# A Minibinder for a Purine Catabolism Regulator-Like Protein

The target was a Lachnospiraceae protein of the purine catabolism regulatory protein-like family, possibly a single domain of it.

Target sequence: MAYTVKQLLESKQFPDMRLVICKENLNQEIKGIRIIEIEDMERYLTGGELLLTNMKVYFGETEREFRKHLNELEKKQVSGFIIKQHPDMVQKVNYYDILLKFCSERNIPVIEISEDEYYWGIIKYVILQIYDENIARLIYFKLTHDNISNMLLDGENFEDPTKNILFLLSSMIGNPVALYYSNLTCCASTTQDLSDFVFEKNVEKYKPDIVTRFEYKKQRKEHTQYITKIHVLGRTEIYLVVTEVNMPLTILDYMALENAVFTLQYSFMGTYAQNQIEKKYQRDIGYSLLNGLYGR

Starting binder: MSLAELLFYALQLLEFYGGDDKPFDFYFKTFTKLLDKLTPKEILEALKKFQKYAEKNKDNKKFNEIFEKAKKKAKEKLKEKEKQ

The two are predicted to dock like this:
């Protein structure tokens, strides 16, 4: 069964989504969904993808360079663009106007979303519409792995990647997250509440309806909380806590959580343990193949 | 991400989870569902990649057991698709 841009727009899931370009080509099948992560993203598309971007990846390119990318994306028969309403930014090239004109001439749908809407909610929803649950889990696991692990490699914002990993995870799952040291003092949080963590009397072991190597606990305060340990070499253990303030966790959210736990373990571990886990992580979950994905 | 790339990624997860019965069964089912969505040509290309990867890992007994199981399933699906 094909899932289309029209069906996405007619859903009640994203009220701030607004079609800007092309009412005539909305029955095009969405064959995938991707964030434009690099300026030559077209090299990594298989065709028919719905693309999300805030245009920042193109900053610094000339108009000619940008139009070349748009032509390549058209050759991949992209099903449309979702553009996050961007802040006012002074750029020599008006990438958004060029995109709108290009898409208008070619009947490629362009959808705007507000700054309050975030990509990961749309991505999860669309993946679940176009794939069965098992394949959706695999796709989302890979997608979140690539995005979260890149927080360790990207030097742009890194004095401390821990906060960036937490904010990305929070945006992926739509709920606040925090880290606590073994003495329960706050290490980092996506909110301004830095108070000590408290285990409630109702805390219990929890097994999510997924397969995981991580142990979870569940407790109820004002909101339900999920707690998992991040094992750091030596005796230091850190708790990752998700608080269901905004929405319940879904099956795909555990994929993002597992990637975050793995990435945080890597970030916190000593040299020897990091080397052993890095070798296993690269070998067992495809890091060694990552060198080939961008060139093949 | 192509379906063929996902198939290969599923194989790596099978190796990663190969010692845990529930994870293995889940990802093997996912691998099987991916095969159902591939064309015979895509399955043949995937089998060629699997063979090259197996040659690099021929001393890994756990991998070889998992790889042979995955290869057998892929060949079964290829035969089914060629019959219609």
């Amino acid at each position: 069964m094909a899932y289309t841009v029209k069906q996405l727009l007619e859903s009640k899931q994203f009220p701030d989504m607004r079609l800007v370009i092309c009412k005539e080509n909305l029955n095009q099948e969405i064959k995938g969904i991707r964030i434009i992560e690099i300026e030559d993203m077209e090299r990594y598309l298989t065709g028919g993808e719905l693309l999300l971007t805030n245009m920042k990846v193109y900053f610094g390119e000339t108009e000619r360079e940008f139009r070349k990318h748009l032509n390549e994306l058209e050759k991949k028969q992209v099903s449309g663009f979702i553009i996050k309403q961007h802040p006012d930014m002074v750029q020599k090239v008006n990438y958004y106007d060029i995109l709108l004109k290009f898409c208008s001439e070619r009947n490629i749908p362009v959808i705007e979303i507000s700054e309050d809407e975030y990509y990961w909610g749309i991505i999860k929803y669309v993946i679940l519409q176009i794939y069965d649950e098992n394949i959706a889990r695999l796709i989302y696991f890979k997608l979140t792995h690539d995005n979260i692990s890149n927080m360790l490699l990207d030097g742009e914002n890194f004095e401390d990647p821990t906060k960036n990993i937490l904010f990305l995870l929070s945006s992926m799952i739509g709920n606040p997250v925090a880290l606590y040291y073994s003495n329960l003092t706050c290490c980092a949080s996506t909110t301004q509440d830095l108070s000590d963590f408290v285990f409630e009397k109702n805390v219990e072991k929890y097994k999510p309806d997924i397969v995981t190597r991580f142990e979870y606990k569940k407790q109820r305060k004002e909101h339900t909380q999920y707690i998992t340990k991040i094992h750091v070499l030596g005796r230091t253990e850190i708790y990752l806590v998700v608080t269901e303030v905004n929405m319940p966790l879904t099956i795909l959210d555990y994929m993002a959580l597992e990637n975050a736990v793995f990435t945080l373990q890597y970030s916190f571990m000593g040299t020897y343990a990091q080397n052993q886990i890095e070798k296993k992580y690269q070998r067992d979950i495809g890091y060694s193949l990552l060198n080939g994905l961008y060139g093949r | 991400m192509s379906l063929a790339e996902l198939l290969f990624y599923a194989l790596q997860l099978l190796e990663f989870y190969g010692g845990d019965d529930k994870p293995f069964d889940f990802y093997f089912k996912t691998f099987t569902k991916l095969l159902d969505k591939l064309t015979p040509k895509e399955i043949l290309e995937a089998l060629k990649k699997f063979q090259k990867y197996a040659e690099k890992n021929k001393d890994n007994k756990k991998f070889n057991e998992i790889f042979e199981k995955a290869k057998k399933k892929a060949k079964e699906k290829l035969k089914e698709k060629e019959k219609q």

Nothing was measured: all structures and effects on binding were predicted by a model.

## The two helices and the N-terminus

Trial 1 made the edit F26Y in the binder's helix 2, and the binder was predicted to outbind the starting design. F26 had packed against target N134 and R137. Y26 kept N134 but exchanged R137 for V211 as the binder shifted. Binder K33 gained packing and a hydrogen bond with target N134, while binder T30 lost touch with target I135. The added hydroxyl may have favored this new seating. F26Y entered the template, the best design so far, on which each trial was built and judged.

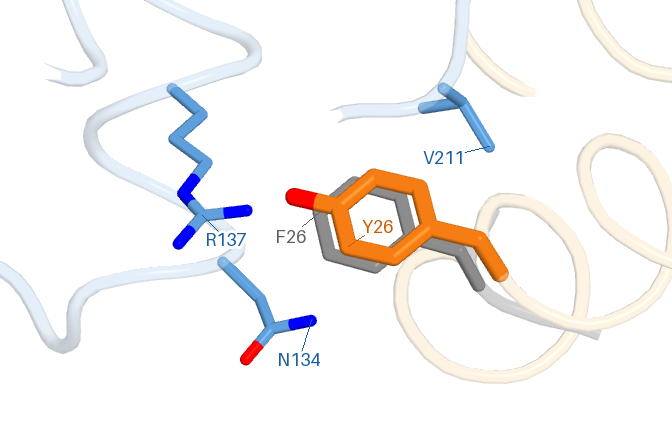
F26Y with target N134, R137 and V211, showing the old side chain in gray, the new in orange and target residues in blue. These views use one predicted model apiece and draw its polar contacts as dashes; the text counts only contacts that most of the models share.

Trial 2 tested S2G/L34I, and the takeaway was that predicted binding deteriorated. Either residue at loop position 2 only grazed target T46, and I34 in helix 2 met target I135 as L34 had, although the binder moved. Glycine loosens a backbone and isoleucine branches close to it, but neither edit could be blamed alone.

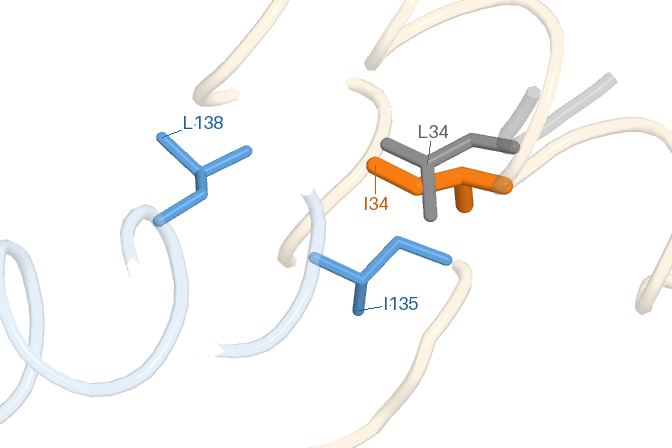
L34I with target I135 and L138.

Trial 3, L6M in helix 1, probably impaired binding, according to the model. Both side chains rested on target L138 and I139, but the binder's position changed. Branched leucine may have fitted this hydrophobic patch more snugly than flexible methionine.

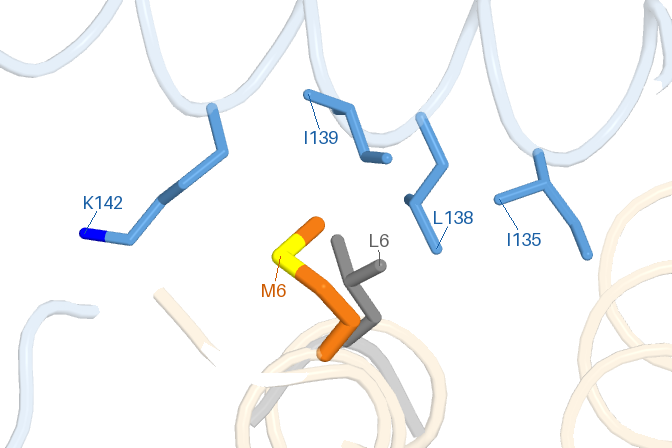
L6M with target I135, L138, I139 and K142.

## Helix 1 facing target F141 and R213

With F16I/K33R in place in trial 4, the binder was predicted to match the template. I16 in helix 1 lost the ring's packing against target R213 but kept the backbone hydrogen bond to it. R33, still positively charged, preserved the salt bridge to target D132 but not the hydrogen bond to target N134, from which binder T30 also withdrew. These losses apparently cost little, and the template stayed unchanged.

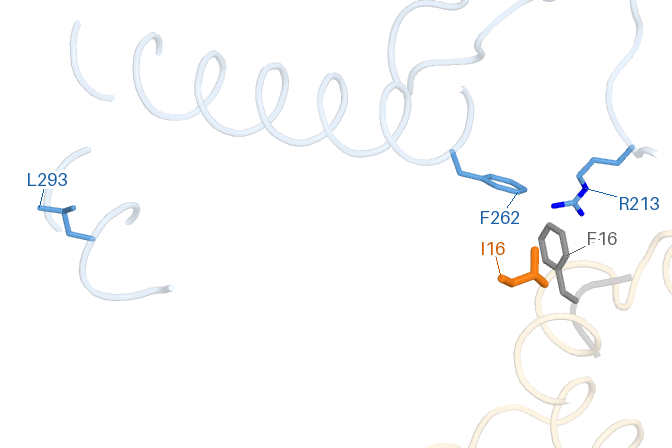
F16I with target R213, F262 and L293.

For Y9P/F16H, trial 5, the computed result was weaker binding. Y9 in helix 1 had lain across target L138, F141, K142 and L289, whereas P9 reached only K142. H16 hydrogen-bonded to target R213 and packed against it and F262. The binder shifted, bringing its Y26 against target R137. Proline, which removed a broad ring and tends to break helices, was the likelier culprit, though it was not tested alone.

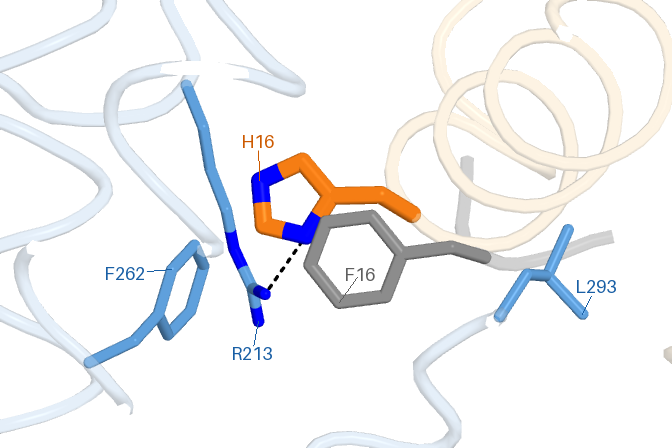
F16H with target R213, F262 and L293.

Trial 6, L13Y/Y17R, was predicted to impair binding severely. In helix 1, L13 had packed against target F141 and L289, and Y17 against target R213. Afterward, the model could not place the binder reliably. Tyrosine might have crowded the leucine's site, and arginine might have been repelled by R213.

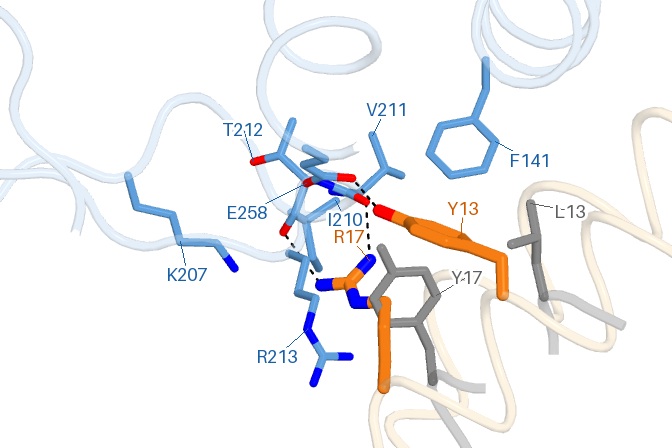
L13Y/Y17R with target F141, V211, T212, R213 and E258.

With Q12V in trial 7, the binder appeared in the model to fall far short of the template. Q12 in helix 1 had no consistent target partner, yet the variant had no dependable binding position. Contacts did not explain this, though β-branched valine may have destabilized the helix.

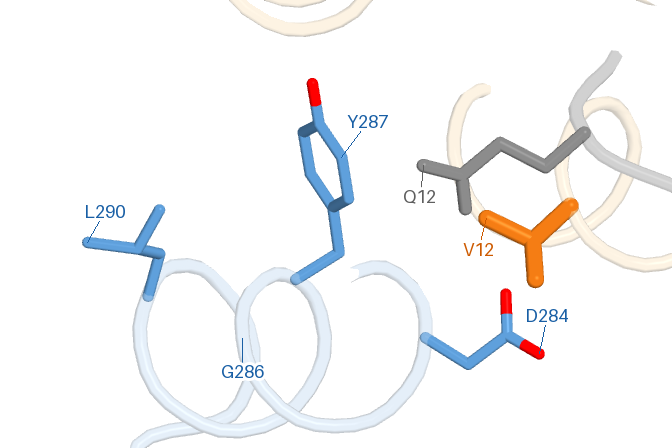
Q12V with target D284, G286, Y287 and L290.

Trial 8 tested L13F alone, and predicted binding deteriorated sharply. Where leucine had nestled against target F141 and L289, phenylalanine left the complex uncertain. Both variants with a ring here had fared badly, suggesting that the site had room only for a smaller hydrophobic group.

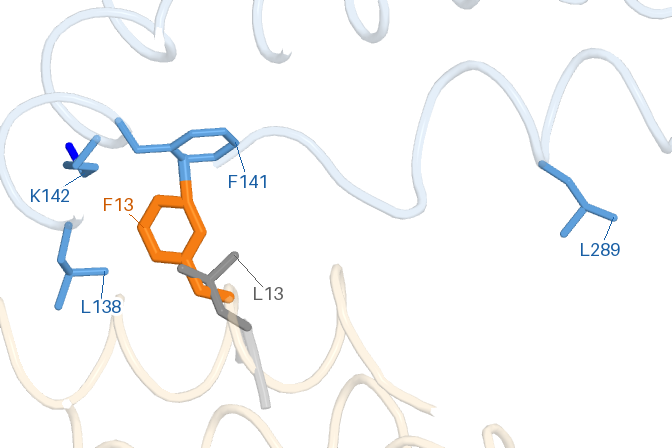
L13F with target L138, F141, K142 and L289.

## The target's V211 loop and the interface edges

Trial 9, P23L in helix 2, probably improved binding, by the model's estimate. Proline had touched only target V211, while leucine extended along V211, T212 and R213. Binder L34 also gained target L138, although binder K33 stopped packing against target N134. The longer hydrophobic side chain plausibly covered more of the loop, and P23L joined the template.

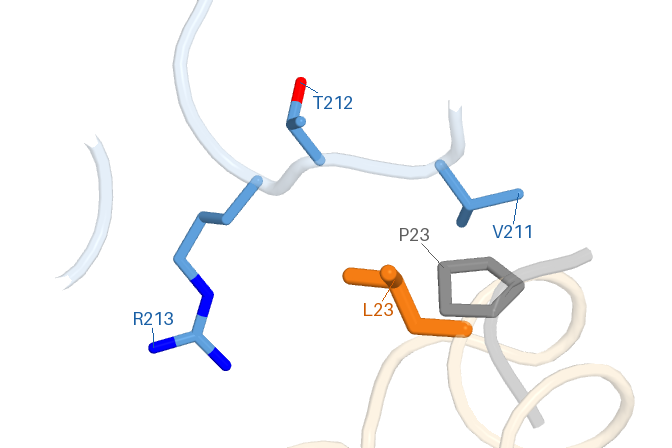
P23L with target V211, T212 and R213.

With Q12R in trial 10, the binder was expected to equal the template. Q12 had brushed target G292, and R12 found no lasting partner. New packing of binder Y17 on target F141 and binder K33 on target N134 brought no clear benefit, and the edit was not kept. Unlike valine, arginine suits a helix, which may explain why it was tolerated.

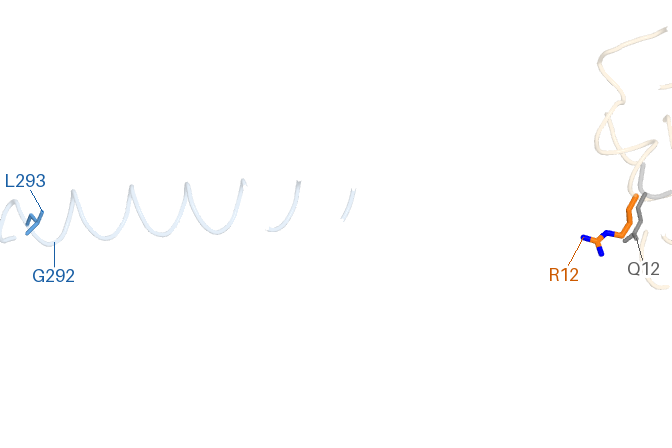
Q12R with target G292 and L293.

For S2N, trial 11, predicted binding held steady. Asparagine, like serine, only skimmed target T46. Binder Y26 gained a hydrogen bond to target R137 and binder K33 packed on target N134, while binder L34 lost target L138. This loop position seemed peripheral, and the template retained serine.

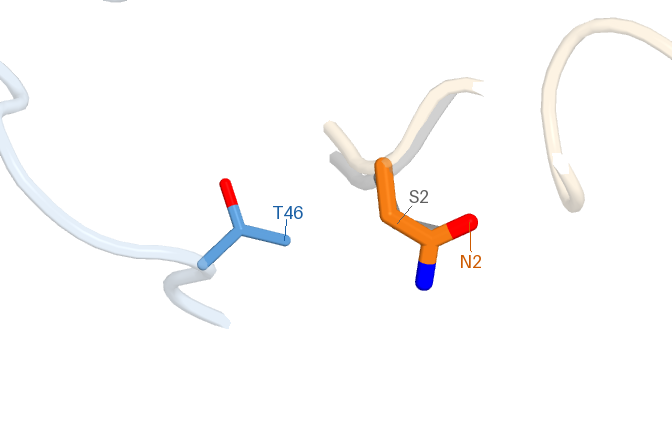
S2N with target T46.

## Helix 2 against target N134 and L138

Trial 12, T30N, was predicted to weaken binding greatly. T30 had packed against target N134 and L138, but N30 kept only L138. Binder Y9 and L34 lost L138 as well, and binder Y26 lost N134. A hydrogen bond from binder Y26 to target R137 and a salt bridge from binder K37 to target D132 did not compensate. Replacing a methyl-bearing side chain with a polar amide probably disturbed the surrounding packing.

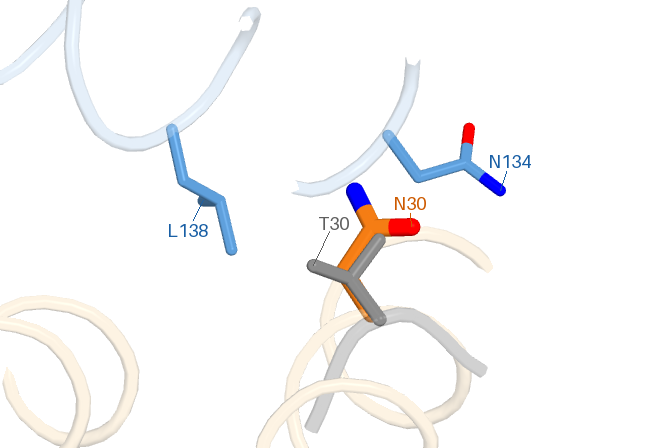
T30N with target N134 and L138.

With T30V/K33Q in trial 13, the binder was computed to outbind the template. Valine, shaped like threonine but nonpolar, kept both target N134 and L138. Q33 gave up lysine's salt bridge to target D132 and hydrogen-bonded to N134. Binder Y26 also bonded to N134, and binder K37 took over D132. This arrangement plausibly matched nonpolar and polar partners better, though the credit could not be divided. Both edits were carried forward.

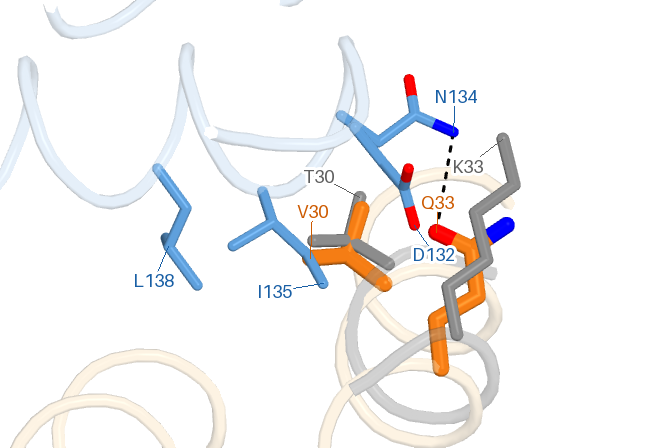
T30V/K33Q with target D132, N134, I135 and L138.

In trial 14, Y26F lowered predicted binding. F26 packed against target N134 and V211 and added R137, but without a hydroxyl it lost the hydrogen bond to N134. The binder shifted, and further hydrogen bonds disappeared: binder F16 to target R213, binder Y17 to target E258, and binder Y27 to the backbone of target V211. As in trial 1, the hydroxyl seemed to influence how the whole binder sat.

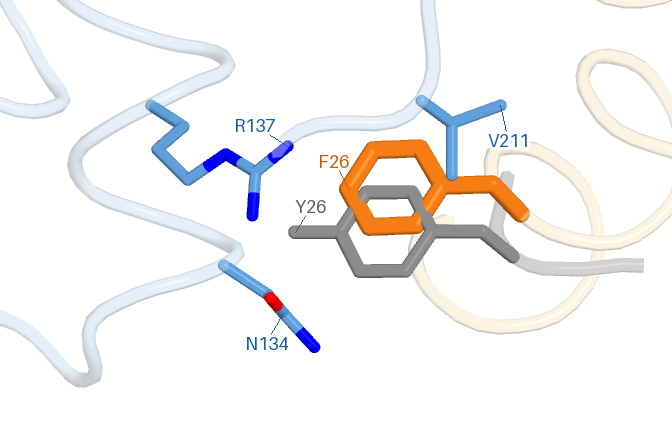
Y26F with target N134, R137 and V211.

## Position 12 and the target's C-terminus

Trial 15 tried Q12R on the current template and probably made no difference to modelled binding. Q12 had no regular partner, whereas R12 packed against target G295 and hydrogen-bonded to its backbone. A bond to a possibly mobile chain end may have been worth little, and the edit was not adopted.

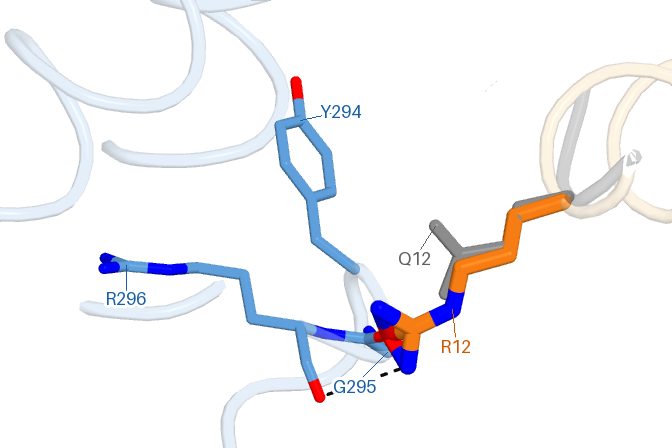
Q12R with target Y294, G295 and R296.

## What the target wanted

The best design came from trial 13 and carried P23L/F26Y/T30V/K33Q. It was predicted to bind far better than the start, with a confidently modelled interface.

Final binder: MSLAELLFYALQLLEFYGGDDKLFDYYFKVFTQLLDKLTPKEILEALKKFQKYAEKNKDNKKFNEIFEKAKKKAKEKLKEKEKQ

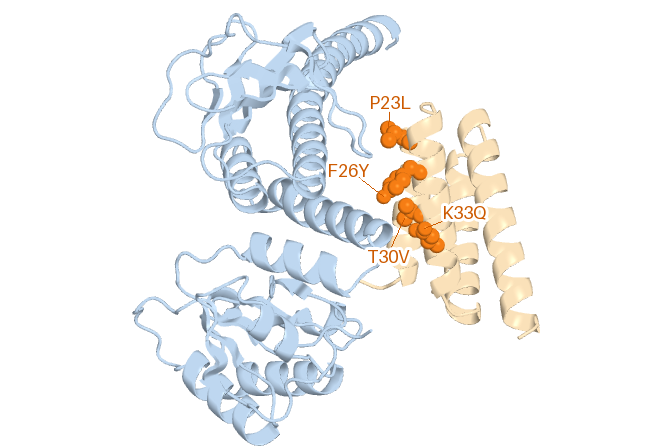
The final complex, with the target in pale blue, the binder in pale orange and side chains that differ from the start as orange spheres.

The predictions favored hydrophobic side chains of the right size along the target helix bearing I135, L138, I139 and F141. Binder L6, Y9, L13, V30 and L34 supplied them. Around the target's V211–R213 loop, leucine was preferred to proline at binder position 23, with binder F16, Y17 and Y27 adding packing and hydrogen bonds. Target N134 was best served by hydrogen-bonding partners, binder Y26 and Q33, while binder K37 supplied a positive charge for target D132.

The predictions argued against a ring at binder position 13, valine at 12, asparagine at 30, methionine at 6 and phenylalanine at 26. S2G/L34I and Y9P/F16H were also disfavored, though only as pairs. Asparagine at 2 and arginine at 12 were tolerated but offered no expected gain.